Scientist: The binder, a nanobody, covers a surface made mostly of loops on Toll-like receptor 2 from Melipona bicolor, where hydrophobic side chains lie among polar and charged ones.

The target sequence is: MRIDARTFRVVFFLRTLDLRNNTIDRIESNAFLPLYNLHKLEPSEKRLHKLGAQQFNGLFVLNRLTLSRNAIANLDPLAFRDCSNLKELHLSGNELTTVPDAPRDLALLKTLNHGENRSSL

The starting binder is: QVQLQESGGGLVQAGGSLRLSCAASGTISNVLYKGWYRQAPGKQREWVAGINRFGDLYYADFVKGRFTISRDNAKNTVFLQMNSLKPEDTAVYYCNRVLKIDGEFDFPWGKGTQVTVSS

Folding the sequences together gives this model.
């Protein structure tokens, strides 16, 4: 199952979204864009392989993003461009080979968890 | 406190155009996002378009290139140019913003402007 920008078009008021207990395996560009009030997003335990520049557009107030236990090997440098208020990013249990560069410009980031990845992260 | 005022709504024939404006007043700082939503009779309010602080433009799929969002930061105003209007575009159109003031988020909404597309 995949989600896209039509999926959440009328539920723009959501503050939290937990996707762990469903069959979602693909997040299209701008899928969360309508969710301007979303503070926590939990797409852990999906079969996500990479994050492009546009999957997390519109998450202006997001403070916690949990992507643990996916198959992420690549993060686009602009993946978190709209997520300027992000405080916690959890990437444990993925396939990253280096410390990701994409969250470098997140001035409020307090937690970057990237344990249980590939090689010496 | 930020207040938003929409204008530019009205009655137009199918195929016509309207330009909506959303002017902001009050203390305005750290504007993260400016959005347009609409609510047709008997339906839930839905997202239409938005613009982030970098000027990146976002549109719902149903827009299909017919609407264009733009801004005038000096006047604290955002616009929605609506072309090739259809009867199904009939709705009350609302603007909102995402603001960060002193570490707190605020989500002001305008009161809405009616758009009616005939025949």
């Amino acid at each position: 199952m995949r989600i896209d920008a039509r999926t959440f078009r009328v539920v723009f008021f959501l503050r939290t979204l937990d996707l762990r207990n469903n069959t979602i395996d693909r997040i299209e560009s701008n899928a969360f864009l309508p969710l301007y009030n979303l503070h926590k997003l939990e797409p852990s335990e999906k079969r996500l392989h990479k994050l492009g520049a546009q999957q997390f557009n519109g998450l202006f107030v997001l403070n916690r993003l949990t992507l643990s236990r996916n198959a992420i090997a690549n993060l686009d440098p602009l993946a978190f461009r709209d997520c300027s208020n992000l405080k916690e990013l959890h990437l444990s249990g993925n396939e990253l080979t280096t410390v990701p560069d994409a969250p470098r410009d997140l001035a409020l980031l307090k937690t970057l968890n990237h344990g249980e990845n590939r090689s010496s992260l | 406190q930020v207040q938003l005022q929409e204008s530019g709504g009205g009655l137009v024939q199918a195929g016509g155009s309207l330009r909506l404006s959303c002017a902001a007043s009050g203390t305005i700082s750290n504007v993260l996002y400016k959005g347009w939503y609409r609510q047709a009779p008997g339906k839930q309010r839905e997202w239409v378009a938005g613009i982030n602080r970098f000027g990146d433009l976002y549109y719902a799929d149903f827009v299909k290139g017919r609407f264009t969002i733009s801004r005038d930061n000096a006047k604290n105003t955002v616009f929605l140019q609506m072309n090739s209007l259809k009867p199904e575009d009939t709705a009350v159109y609302y603007c909102n913003r995402v603001l960060k003031i002193d570490g707190e988020f605020d989500f002001p909404w305008g009161k809405g402007t009616q758009v009616t597309v005939s025949s």

How do they meet?

Colleague: Every structure and outcome here is a computed prediction, with no assay behind it. The binder's framework covers the target's Arg9, Phe12 and Pro34, while its three binding loops, the CDRs, reach the target's Leu33, Tyr36, Phe60, Val61 and Arg81. Numbering is sequential along each chain.

Scientist: The binder's Tyr33 in CDR1 touches target Phe60, and its Phe107 in CDR3 touches target Tyr36, Asn37 and Val61. How do Tyr33Phe and Phe107Tyr alter recognition?

Colleague: Predicted recognition worsens greatly. Both keep their partners, and Tyr107 hydrogen-bonds to Asn37, but binder Trp109 loses its hydrogen bond to Tyr36. Either mutation could be responsible.

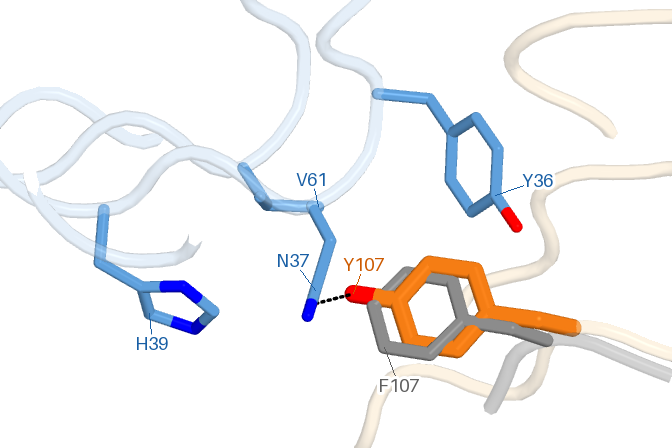
Phe107Tyr, old side chain gray and new orange, beside target Tyr36, Asn37 and Val61 in blue. Dashes in these pictures mark polar contacts in a single prediction; the description keeps to bonds found in a majority of the models.

Scientist: Binder Lys34 in CDR1 has no steady contact, while Tyr58 in CDR2 touches target Leu33 and Asn57 and hydrogen-bonds to Asp82. With Lys34Glu and Tyr58Val, which way does binding move?

Colleague: Upward, the predictions say, making this mutant the current lead. Val58 meets target Asn30 and Leu33, binder Asn52 leaves Phe60 for that same pair, and binder Trp47 gains target Arg9. The smaller valine may let the binder settle differently, though neither mutation is tested alone.

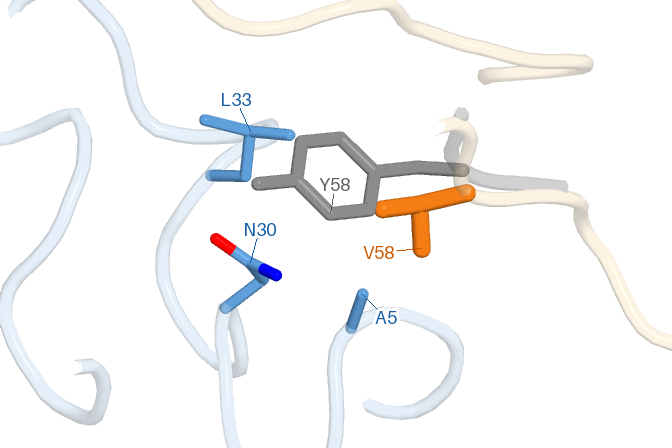
Tyr58Val near target Ala5, Asn30 and Leu33, with the old binder overlaid on the new pose.

Scientist: Binder Tyr33 now rests on target Leu33, and Phe105 in CDR3 on target Phe60 and Val61. Would Tyr33Arg with Phe105Arg make the complex more or less stable?

Colleague: Much less stable, as modelled, and no reliable arrangement emerges. Charged side chains probably suit these hydrophobic partners poorly.

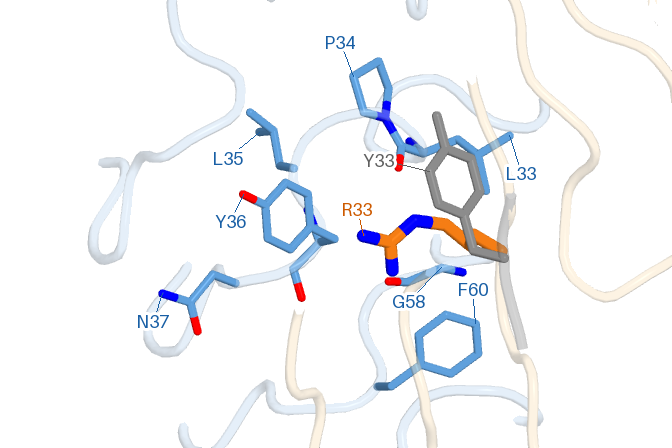
Tyr33Arg overlaid on the earlier pose, near target Leu33, Tyr36 and Phe60.

Scientist: Binder Val58 touches target Asn30 and Leu33. Is Val58Asp expected to increase affinity?

Colleague: No, a large decrease is expected, and the binder's placement becomes uncertain. Burying a carboxylate against leucine is the likely cost.

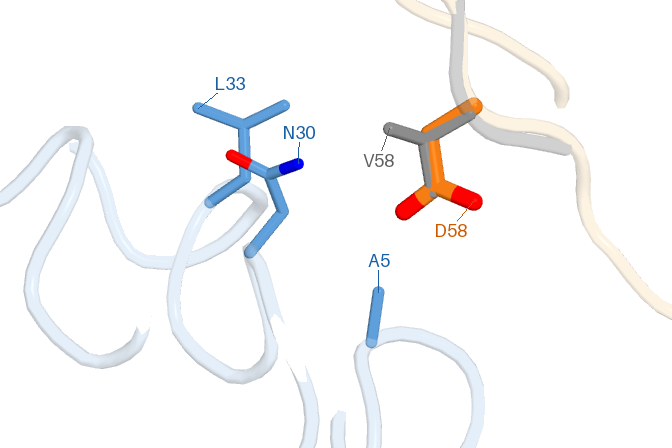
Val58Asp overlaid on the earlier pose, near target Ala5, Asn30 and Leu33.

Scientist: Binder Asp56 in CDR2 only grazes target Asn30 and Asn57. What does Asp56Tyr do to recognition?

Colleague: It is predicted to worsen sharply. Tyr56 lies against Asn30, but binder Asn52 loses its hydrogen bond there, and binder Phe54 loses target Asn57 and Asp82. The ring may crowd its neighbours.

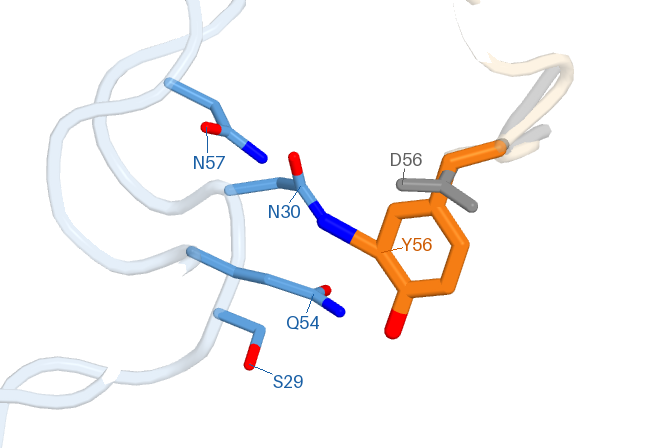
Asp56Tyr beside target Asn30 and Asn57.

Scientist: In CDR3, Val98 touches target Tyr36 and Phe60, and Phe107 touches target Tyr36 and Asn37. Where would Val98Tyr with Phe107Leu take binding?

Colleague: Far downward in the prediction, with no dependable pose. Enlarging one side chain and shrinking the other may spoil the fit around Tyr36.

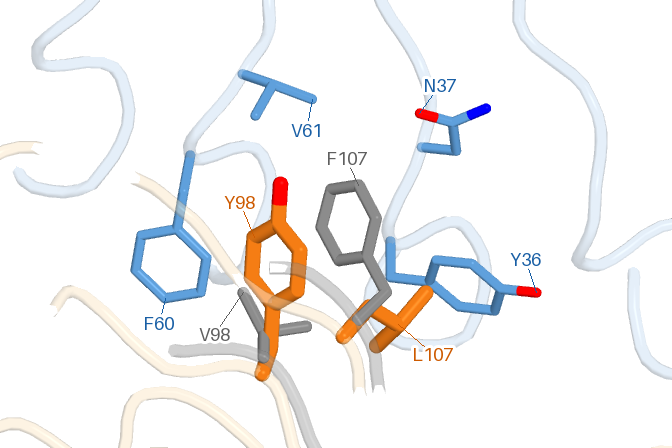
Val98Tyr and Phe107Leu with target Tyr36, Asn37, Phe60 and Val61.

Scientist: Leu32 in CDR1 touches target Phe60, and binder Phe105 spans Phe60 and Val61. How stable is the complex with Leu32Phe and Phe105Ile?

Colleague: Less stable than the current lead's, as computed. Phe32 keeps Phe60, but Ile105 reaches only Val61, which may account for the loss.

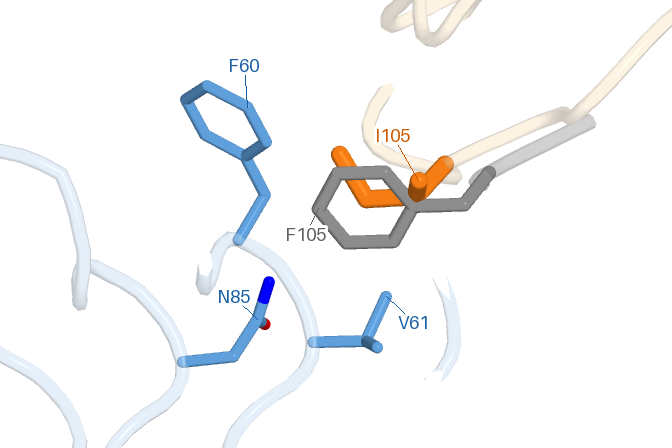
Phe105Ile near target Phe60, Val61 and Asn85.

Scientist: Should Tyr33Thr with Phe105Trp raise affinity, replacing the rings on target Leu33 and on Phe60 and Val61?

Colleague: No, a steep fall is expected. The mutant cannot be placed reliably, so contacts offer no explanation.

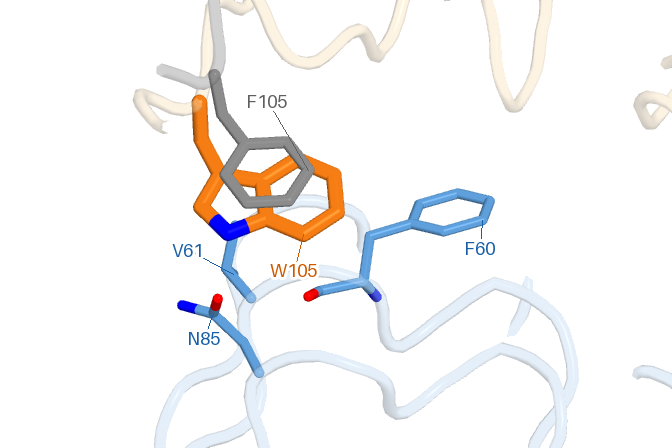
Phe105Trp overlaid on the earlier pose, near target Phe60, Val61 and Asn85.

Scientist: How does Phe105Trp alone, at that contact with Phe60 and Val61, alter recognition?

Colleague: Predicted recognition worsens. Tryptophan keeps both partners, so the contacts don't say why. The milder loss suggests that Tyr33Thr adds harm in the previous mutant.

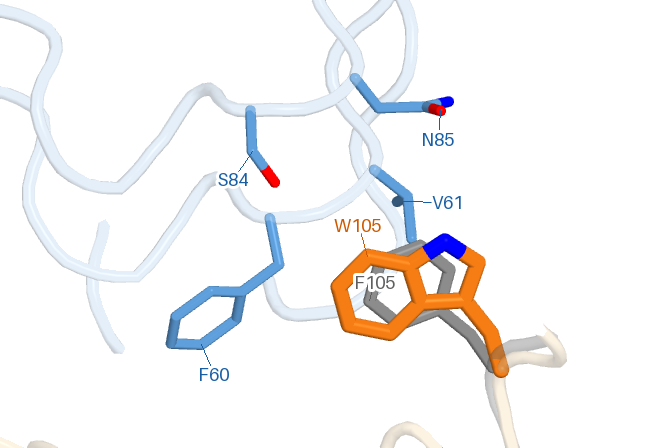
Phe105Trp beside target Phe60, Val61, Ser84 and Asn85.

Scientist: Binder Leu32 sits against target Phe60, and binder Phe107 against Tyr36 and Asn37. If the current lead acquires Leu32Ile and Phe107Tyr, where does binding go?

Colleague: Far downward, as modelled, without a trustworthy pose. Both mutants containing Phe107Tyr fare badly, so the hydroxyl may be unwelcome, though neither isolates it.

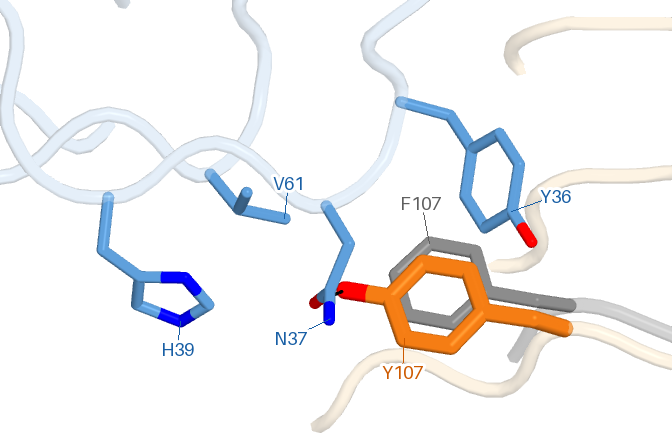
Phe107Tyr near target Tyr36, Asn37, His39 and Val61.

Scientist: Leu32Gly removes a binder side chain that touches target Phe60. Is the complex more or less stable?

Colleague: More stable, by prediction, and this becomes the current lead. Gly32 only brushes Phe60, while binder Arg53 gains contact with it and binder Phe54 loses target Asp82. Removing bulk may make room for CDR2, or glycine's flexibility may ease CDR1.

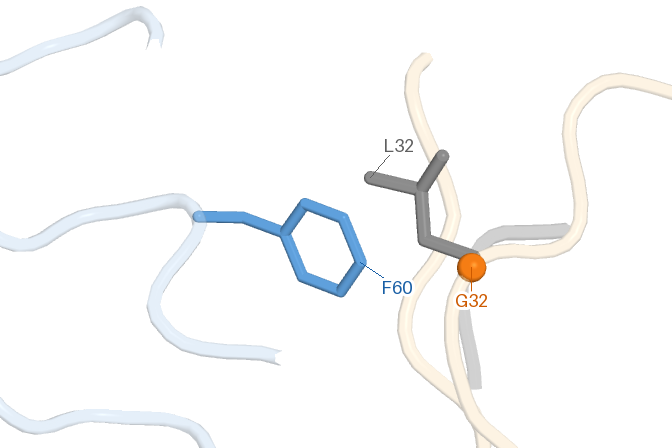
Leu32Gly beside target Phe60.

Scientist: Binder Gly32 skims target Phe60, and Phe54 in CDR2 lies on target Asn57 and Arg81. Is higher affinity expected from Gly32Val with Phe54Thr?

Colleague: No, much lower affinity is expected. Val32 contacts Phe60, but Thr54 has no steady partner, and binder Asp56 loses a hydrogen bond to target Asn30. Binder Arg53 also comes near Arg81, where the positive charges probably repel.

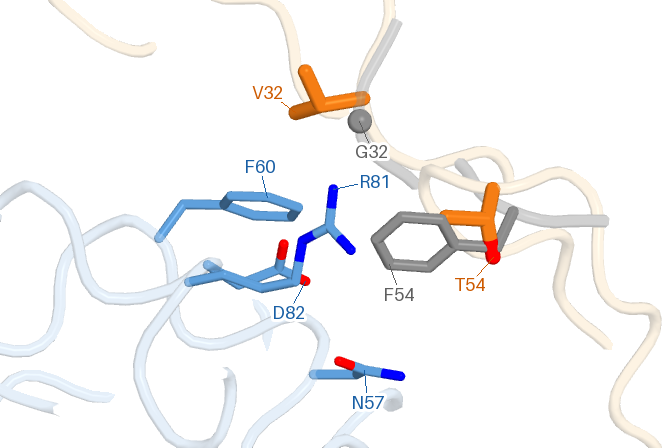
Phe54Thr and Gly32Val with target Asn57, Phe60, Arg81 and Asp82.

Scientist: In CDR3, Asn96 hardly reaches target Tyr36, and Asp106 has no lasting contact. How do Asn96Met and Asp106Glu affect recognition?

Colleague: Predicted recognition improves, so both enter the current lead. Met96 rests against Tyr36, while Glu106 still lacks a partner. Methionine against an aromatic ring is a plausible but unisolated cause. The gain comes despite binder Trp109 losing its hydrogen bond to Tyr36 and binder Arg53 leaving Phe60.

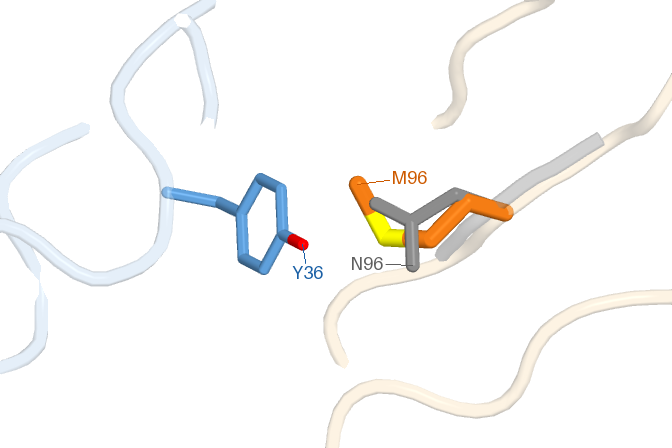
Asn96Met beside target Tyr36.

Scientist: Binder Tyr33 still touches target Leu33, and binder Phe105 touches Phe60 and Val61. Which way would Tyr33Lys with Phe105Asp move binding?

Colleague: Downward, in the prediction. Lys33 hydrogen-bonds to the target backbone at Leu33, Leu35 and Gly58. Asp105 keeps Val61 and hydrogen-bonds to target Asn85, but loses Phe60. The new bonds may not repay the cost of stripping water from charged groups.

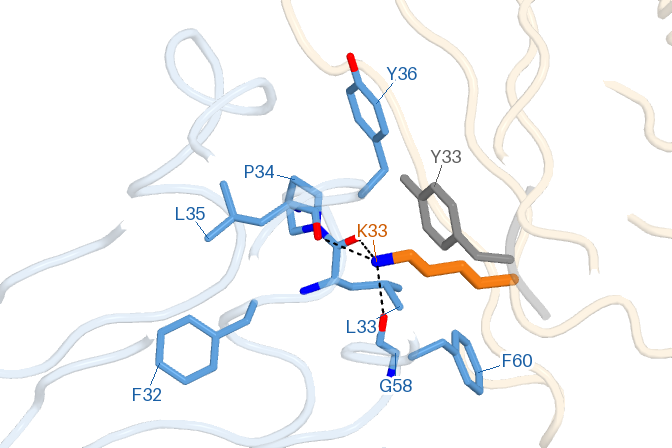
Tyr33Lys among target Leu33, Leu35, Tyr36, Gly58 and Phe60.

Scientist: With binder Gly32 just reaching target Phe60, and binder Phe54 on Asn57 and Arg81, what do Gly32Ile and Phe54Met do to the complex?

Colleague: It is modelled as far less stable. Ile32 contacts Phe60, Met54 keeps only Arg81, and binder Asp56 again loses its bond to target Asn30. Added bulk at 32, the missing ring at 54, or both may displace CDR2.

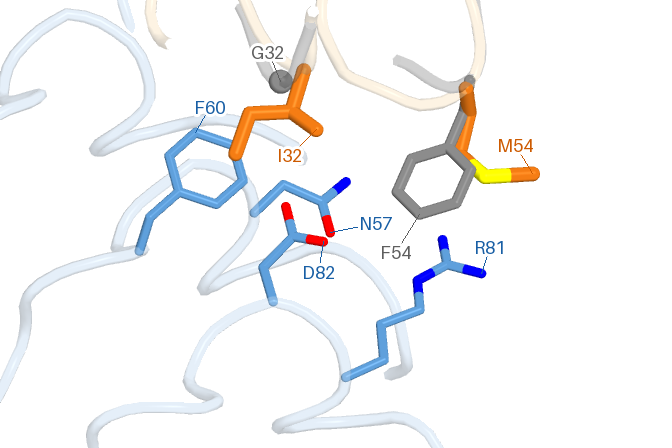
Phe54Met and Gly32Ile with target Asn57, Phe60, Arg81 and Asp82.

Scientist: Arg53 in CDR2 forms a salt bridge with target Asp82, and binder Tyr33 touches Leu33. Should Tyr33Met with Arg53Glu increase affinity?

Colleague: No, a large drop is predicted, and no convincing pose remains. Glutamate would probably repel Asp82, and losing the tyrosine may contribute.

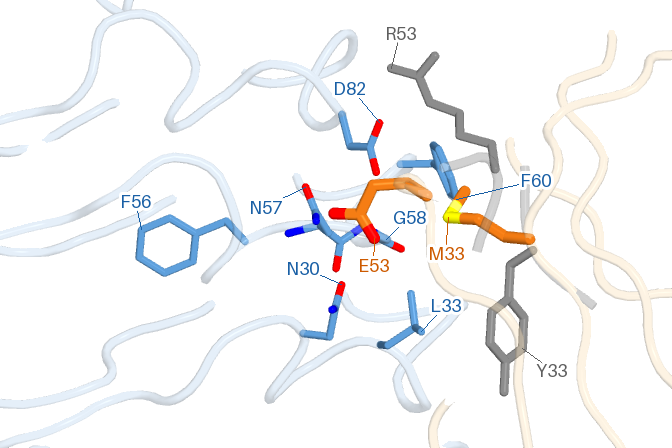
Arg53Glu and Tyr33Met overlaid on the earlier pose, near target Leu33, Phe60 and Asp82.

Scientist: Tyr59 in CDR2 grazes target Arg6, while binder Phe105 covers Phe60 and Val61. How do Tyr59Asn and Phe105Val change recognition?

Colleague: It worsens, as computed. Both keep their partners, so the contacts leave this unexplained, although valine offers less surface than the ring.

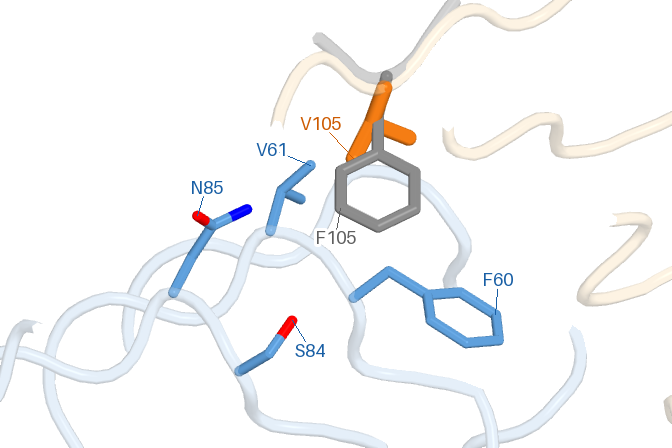
Phe105Val near target Phe60, Val61, Ser84 and Asn85.

Scientist: Which design comes out best overall?

Colleague: The one carrying Leu32Gly, Lys34Glu, Tyr58Val, Asn96Met and Asp106Glu. It is predicted to bind far better than the start, with a confidently modelled interface.

Its sequence is: QVQLQESGGGLVQAGGSLRLSCAASGTISNVGYEGWYRQAPGKQREWVAGINRFGDLVYADFVKGRFTISRDNAKNTVFLQMNSLKPEDTAVYYCMRVLKIDGEFEFPWGKGTQVTVSS

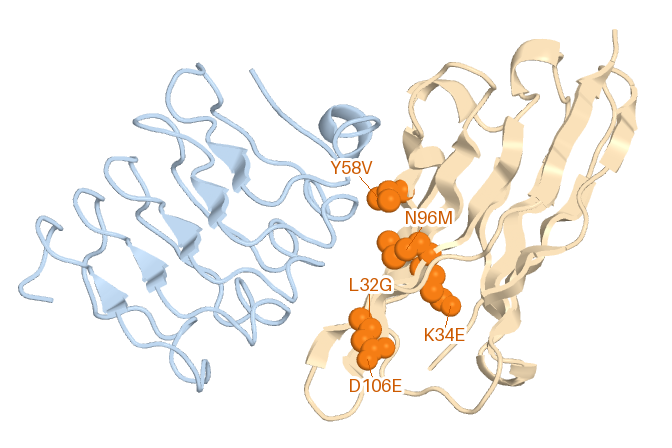
The final complex, with the target pale blue, the binder pale orange and side chains that differ from the start as orange spheres.

Scientist: So what does this target want from a binder?

Colleague: The predictions favor a hydrophobic CDR3, with Met96, Val98, Phe105 and Phe107 covering target Tyr36, Phe60 and Val61. Target Leu33 suits the binder's aromatic Tyr33 and small, nonpolar Val58, and binder position 32 does best as glycine.

In CDR2, they favor positive Arg53 against target Asp82, the Phe54 ring on target Asn57 and Arg81, and compact, polar Asn52 and Asp56 bonding to target Asn30. The unmutated framework adds Tyr37, Arg45 and Trp109 around target Phe12, plus salt bridges from Glu46 to target Arg9 and Asp61 to target Arg6.

They disfavor aspartate at binder position 58, tyrosine at 56 and tryptophan at 105. Every mutant replacing Tyr33, Phe54 or Phe107 also loses, though always with a second mutation present. Trading hydrophobic contacts for charged groups looks unfavorable here, even when it adds hydrogen bonds.